The target was a bacterial DUF1257 domain-containing protein.

Target sequence: MSHFTSIKTQIVEKEYLKQALTHLGYSYQEGNVQIRGYAGNRTSVEIKVVTNNPSYDIGFYKVGNAYEIVADWWGIDDIQQEQFLQQLNQRYAYNAARAKLEAQGFSLVSEEVQEGERIHLVLRRIV

Starting minibinder sequence: MKKKKSLKEYAKMKIKLIKDENSNSGTLKITIEGKKRSVTFILLGKEKDIKEAKEEIENGELAEIFNQALGKSKKEEN

Folding the sequences together gives this model.
Amino acid sequence: MSHFTSIKTQIVEKEYLKQALTHLGYSYQEGNVQIRGYAGNRTSVEIKVVTNNPSYDIGFYKVGNAYEIVADWWGIDDIQQEQFLQQLNQRYAYNAARAKLEAQGFSLVSEEVQEGERIHLVLRRIV
Amino acid sequence: MKKKKSLKEYAKMKIKLIKDENSNSGTLKITIEGKKRSVTFILLGKEKDIKEAKEEIENGELAEIFNQALGKSKKEEN
């Protein structure tokens, strides 16, 4: 009866995941929450993303070292699975790359977003 | 052997190192250009540190992260 599917990702760090969700304009709930699917089915996740269909949610929970995305995509019309994954991966990787560069001693000097899909970051190594 | 899923186009990473003639300072510009998206990182600092960062982006710890930003998926080889 459950139509929930689970999709593996390379997303490890919750903070970069949350930043990516916020950047993409999604609202989310964090904690021990439940997502809904077909016929009122529920499953527990760590992060719940609301959709325009109030009976269907997108969730994230860790399996081992990385997050998996759990949803019943049949009932989700406002978010396309492939596009969501692509956008999420790109925003996550952007956040992770910046954090790694900062760990190497670079500090963010400026960030500029052009046309919503062009991002320019300037980072300077502080001596 | 690696098999690509009908890949007609993928993002490109351009890396340009610009040295300051008056110091040990330089600029590393990394542009990741895809079909509808681009991300540009401009790293400023001493040439030594910028070269180290370039190595990490191309071959080191950062390589997988930058590949994700290119929109490529990592495939298992069988």

All structures and outcomes here were computed, and none was measured in an experiment.

## Step 1: F41Y and F66R

The binder's Phe41, in strand 3, lay against target Tyr94, Ala97, Leu101 and Leu121, and its Phe66, in helix 2, also met Ala97. Together, F41Y and F66R were predicted to be severely damaging, and the starting design remained the running best. The mutant could not be placed reliably on the target. A hydroxyl or a charge may have been costly in this hydrophobic patch, but neither was tested alone.

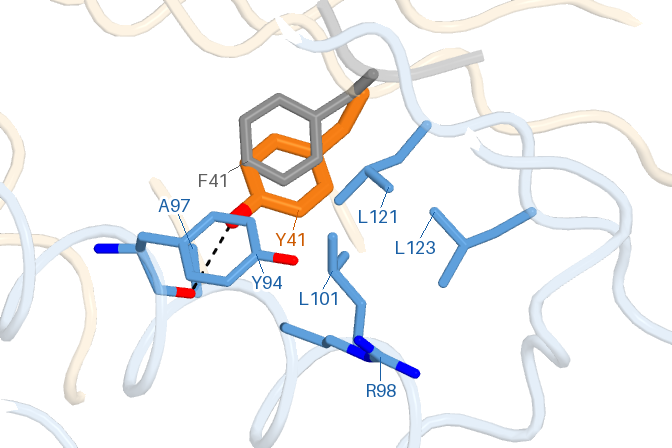
F41Y, with the old side chain gray, the new one orange, and target residues including Tyr94, Ala97, Leu101 and Leu121 blue. Here and below, any dashes link polar atoms that lie close in one sampled model; the text follows the consensus of the predictions, so the two can differ.

## Step 2: I42T

Binder Ile42, in strand 3, made backbone hydrogen bonds with target Leu121 and Leu123 and rested on Val122. I42T was predicted to be tolerated, without displacing the running best. Threonine kept these contacts and added a hydrogen bond to target His120, perhaps trading some hydrophobic burial for polar contact.

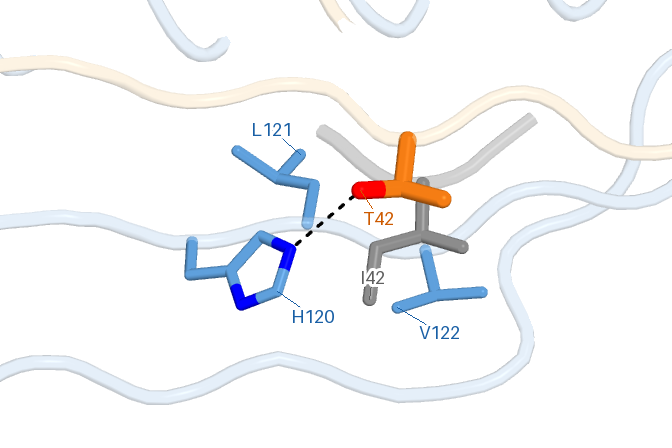
I42T beside target His120, Leu121 and Val122.

## Step 3: I42S

I42S put a still smaller side chain over target Val122. The score was essentially unchanged, and isoleucine stayed. Serine also hydrogen-bonded to target His120 and preserved the strand pairing, suggesting that the backbone mattered more here than side-chain size.

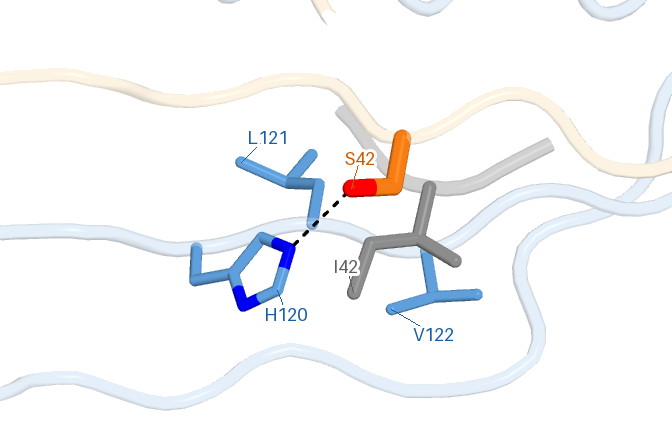
I42S with target His120, Leu121 and Val122.

## Step 4: K46H

Further along strand 3, binder Lys46 only grazed target Val127. K46H came out level with the running best and was not kept. Histidine made no lasting target contact, so the position was probably peripheral.

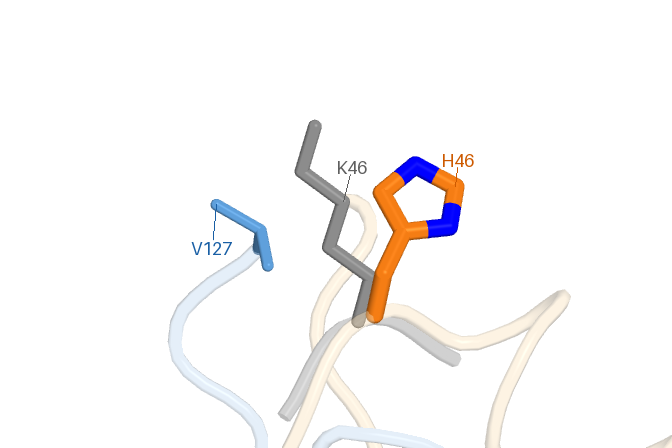
K46H near target Val127.

## Step 5: A53T and Q68A

Binder Ala53, in helix 1, sat against target Phe106, while binder Gln68, in helix 2, brushed target Gln10, Tyr92 and Ala93. The design carrying A53T and Q68A was superior by the score and became the running best.

Threonine still met Phe106, and alanine lightly touched Gln10. The pose shifted: binder Glu56 gained a hydrogen bond to target Gln104, while binder Glu61 lost its salt bridge to target Lys100 and helix 2 lost some packing. The new seating may have helped, but neither mutation could be credited separately.

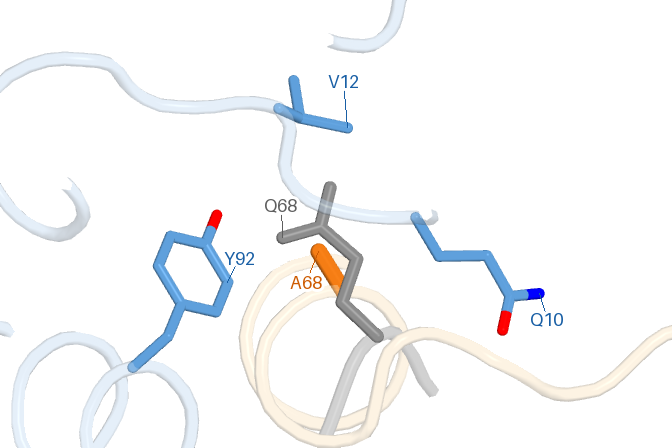
Q68A near target Gln10, Val12 and Tyr92, with the old binder laid onto the new pose.

## Step 6: I65F and K72T

Binder Ile65, in helix 2, contacted target Ala96, Ala97 and Lys100, and the binder's loop residue Lys72 skimmed target Gln10. I65F with K72T was predicted to be damaging and was dropped. Phenylalanine met the same partners in a shifted pose, and threonine grazed target Asn89. The ring may have been too bulky, although losing the lysine could also have been responsible.

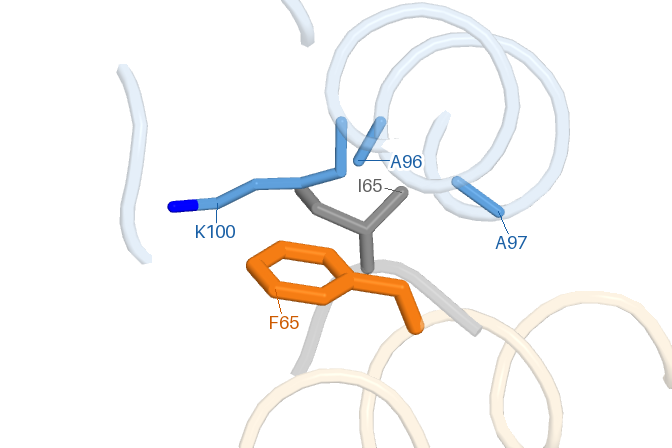
I65F against target Ala96, Ala97 and Lys100, with the old binder overlaid on the new pose.

## Step 7: L44R and D49E

Binder Leu44, in strand 3, lay across target Val122 and Arg124, its backbone paired with Leu123 and Arg125. Binder Asp49, in helix 1, formed a salt bridge with Arg125. By the score, L44R with D49E was inferior to the running best. The pairing and salt bridge survived, but the new arginine lost leucine's packing and sat close to target Arg124. Charge repulsion was a plausible cause, though D49E may have contributed.

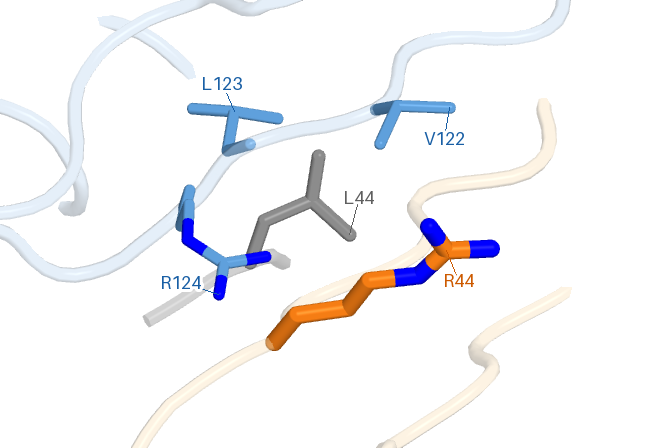
L44R beside target Val122, Leu123 and Arg124.

## Step 8: L44Y and K72Q

L44Y replaced the binder leucine covering target Val122 and Arg124, and K72Q the lysine near target Gln10. This pair was predicted to be damaging, so the running best stood. Tyrosine retained leucine's contacts, and glutamine brushed target Asn89. The contacts did not explain the decline.

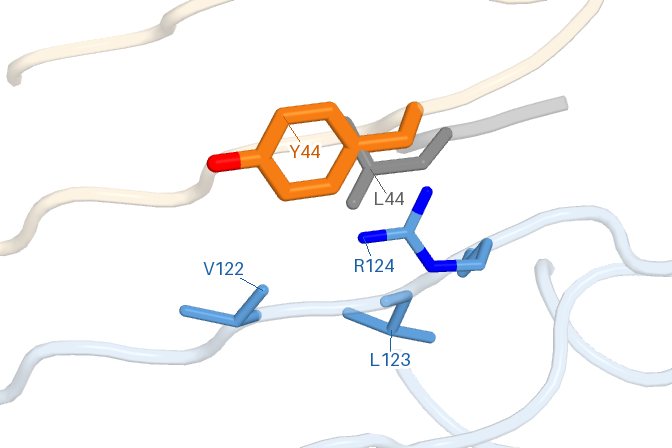
L44Y with target Val122, Leu123 and Arg124.

## Step 9: E61Y and L70M

The binder's loop residue Glu61 now just reached target Gln104, and its Leu70, in helix 2, had no stable target partner. E61Y and L70M were predicted to be tolerated but were not carried forward. Tyrosine hydrogen-bonded to Gln104, while methionine stayed off the interface. A shift in pose added contacts near the binder's N-terminus and parted binder Ile50 from target Phe106, so gains and losses may have cancelled.

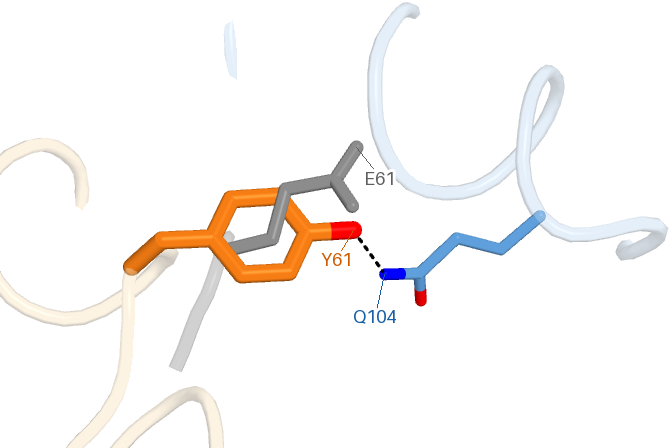
E61Y beside target Gln104, with the old binder superposed on the new pose.

## Step 10: K72L

K72L changed only the binder's loop lysine, which lightly touched target Gln10. The mutant was inferior by the score and was set aside. Leucine made the same faint contact, leaving the cause unclear. Every design lacking this lysine had fared worse, so its charge may have been useful, and its loss might partly account for steps 6 and 8.

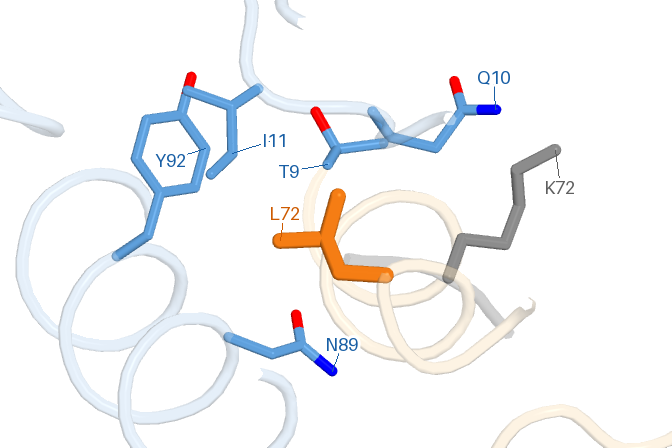
K72L near target Gln10, Asn89 and Tyr92, with the old binder laid onto the new pose.

## Step 11: A69G

Binder Ala69, in helix 2, made glancing contact with target Asn89 and Ala93. A69G was predicted to be strongly advantageous and joined A53T and Q68A in the running best.

Glycine itself only brushed target Asn89, Gln90 and Ala93. However, binder Ala68 now packed against target Gln10 and Tyr92, and the backbone of binder Arg37 hydrogen-bonded to Gln90. Glycine usually destabilizes a helix, but removing the methyl group may have let this one settle closer to the target.

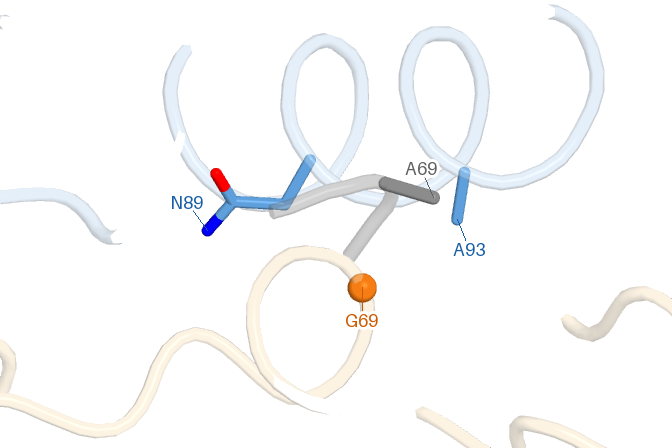
A69G facing target Asn89 and Ala93, with the old binder overlaid on the new pose.

## Step 12: V39A and T40I

In strand 3, binder Val39 leaned on target Tyr94, while binder Thr40 touched target His120 and paired through its backbone with Ile119 and Leu121. V39A with T40I proved far inferior by the score and was discarded.

Isoleucine kept threonine's contacts and added target Arg118. Alanine lost Tyr94 and scarcely reached Ile119, and binder Ala68 lost its packing with target Tyr92. A cavity at position 39 was a likely cause, although the mutations were not separated.

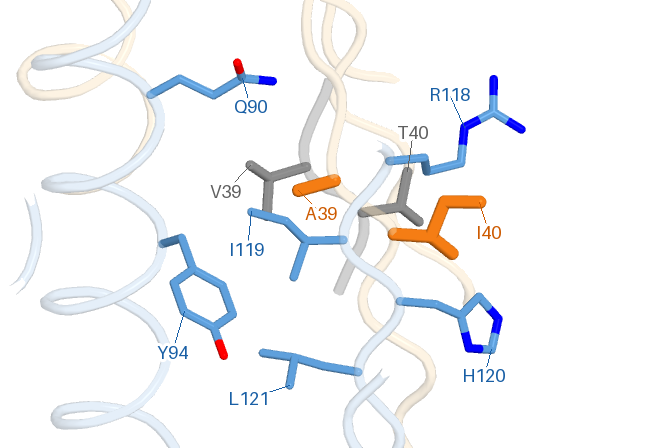
V39A and T40I among target Tyr94, Arg118, Ile119 and His120.

## Step 13: V39L

V39L lengthened the binder side chain resting on target Tyr94. It was predicted to be advantageous and entered the running best. Leucine held Tyr94 and also reached target Ala93 and Ile119, probably filling the space between the target's helix and strand more completely. That reading also fitted the decline seen in the alanine-containing mutant.

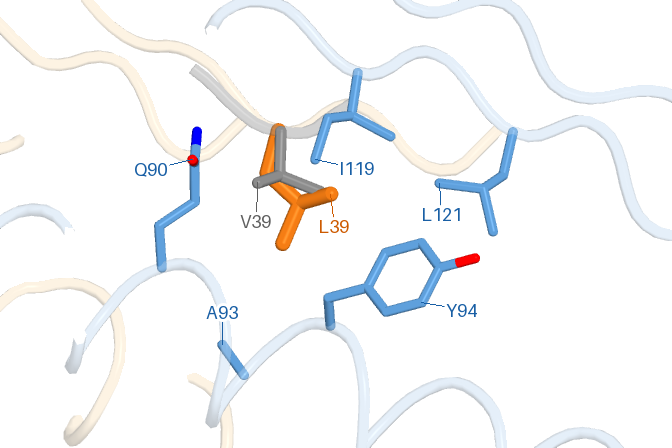
V39L among target Ala93, Tyr94 and Ile119.

## Step 14: L43F

Binder Leu43, in strand 3, nestled among target Leu101, Phe106 and Leu123. L43F was inferior to the running best by the score, so leucine stayed. Phenylalanine kept those partners, but binder Ile50 lost contact with Phe106, suggesting that the ring crowded an already filled site.

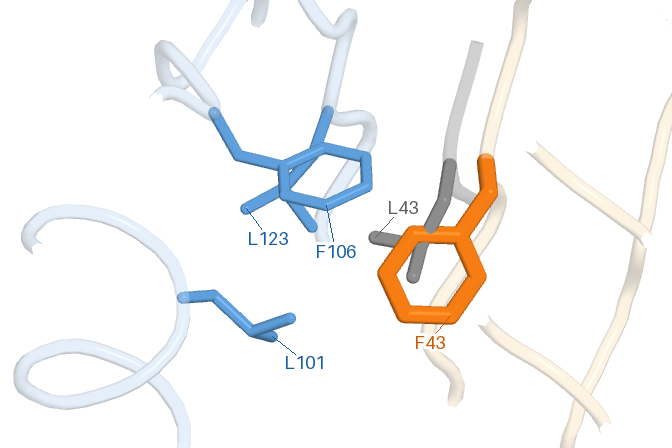
L43F among target Leu101, Phe106 and Leu123.

## Step 15: L44E

L44E placed an acid where the binder's leucine covered target Val122 and Arg124. It was predicted to be tolerated, leaving the running best unchanged. Glutamate preserved the backbone pairing and formed a salt bridge with Arg124, which may only have offset the lost packing against Val122.

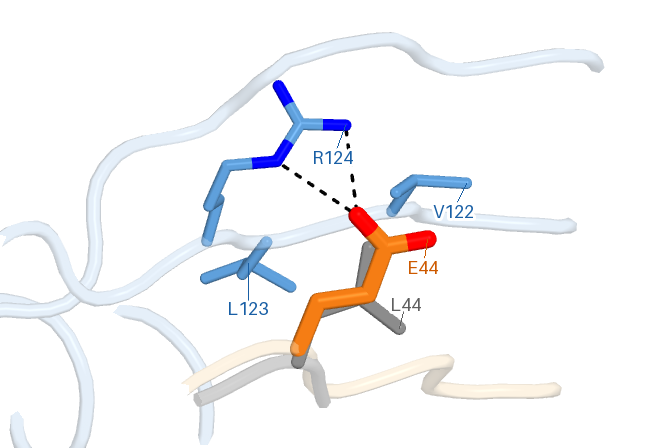
L44E beside target Val122, Leu123 and Arg124.

## Step 16: I42T and L44E

Binder Ile42 now touched target His120 and Val122, and binder Leu44 touched target Val122 and Arg124. Combining I42T and L44E left the score about the same, and neither was adopted. The hydrogen bond to His120 and the salt bridge to Arg124 both reappeared. This face of the strand apparently accepted polar partners without benefiting from them.

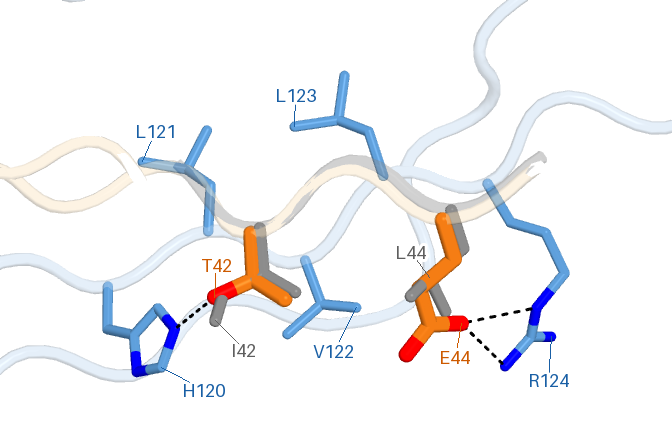
I42T and L44E along target His120 to Arg124.

## The final design

The overall best carried V39L, A53T, Q68A and A69G. It was far superior to the start by the score, and its interface was predicted with confidence.

Final sequence: MKKKKSLKEYAKMKIKLIKDENSNSGTLKITIEGKKRSLTFILLGKEKDIKETKEEIENGELAEIFNAGLGKSKKEEN

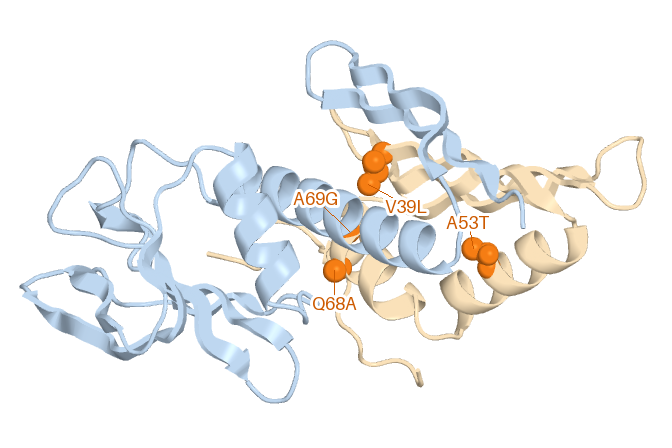
The final complex, with the target pale blue, the binder pale orange and side chains that differ from the start as orange spheres.

## What the predictions favored

The predictions favored a binder strand whose residues 38, 40, 42 and 44 paired through the backbone with target Glu117 to Arg125. Between them, well-fitted hydrophobic side chains were preferred: binder Leu39 against target Ala93, Tyr94 and Ile119, binder Phe41 against target Ala97, Leu101 and Leu121, and binder Leu43 against target Leu101, Phe106 and Leu123. Binder position 42 also accepted serine or threonine, and 44 accepted glutamate.

Around the strand, binder Asp49 paired with target Arg125, and binder Ile65 and Phe66 covered target Ala97. The best designs had small residues in helix 2, with alanine at 68 and, most clearly, glycine at 69.

Single mutations argued against phenylalanine at binder position 43 and leucine in place of Lys72. Paired mutations warned, less conclusively, against shrinking position 39, adding polarity at 41 or 66, enlarging 65, and placing tyrosine or a positive charge at 44 beside target Arg124.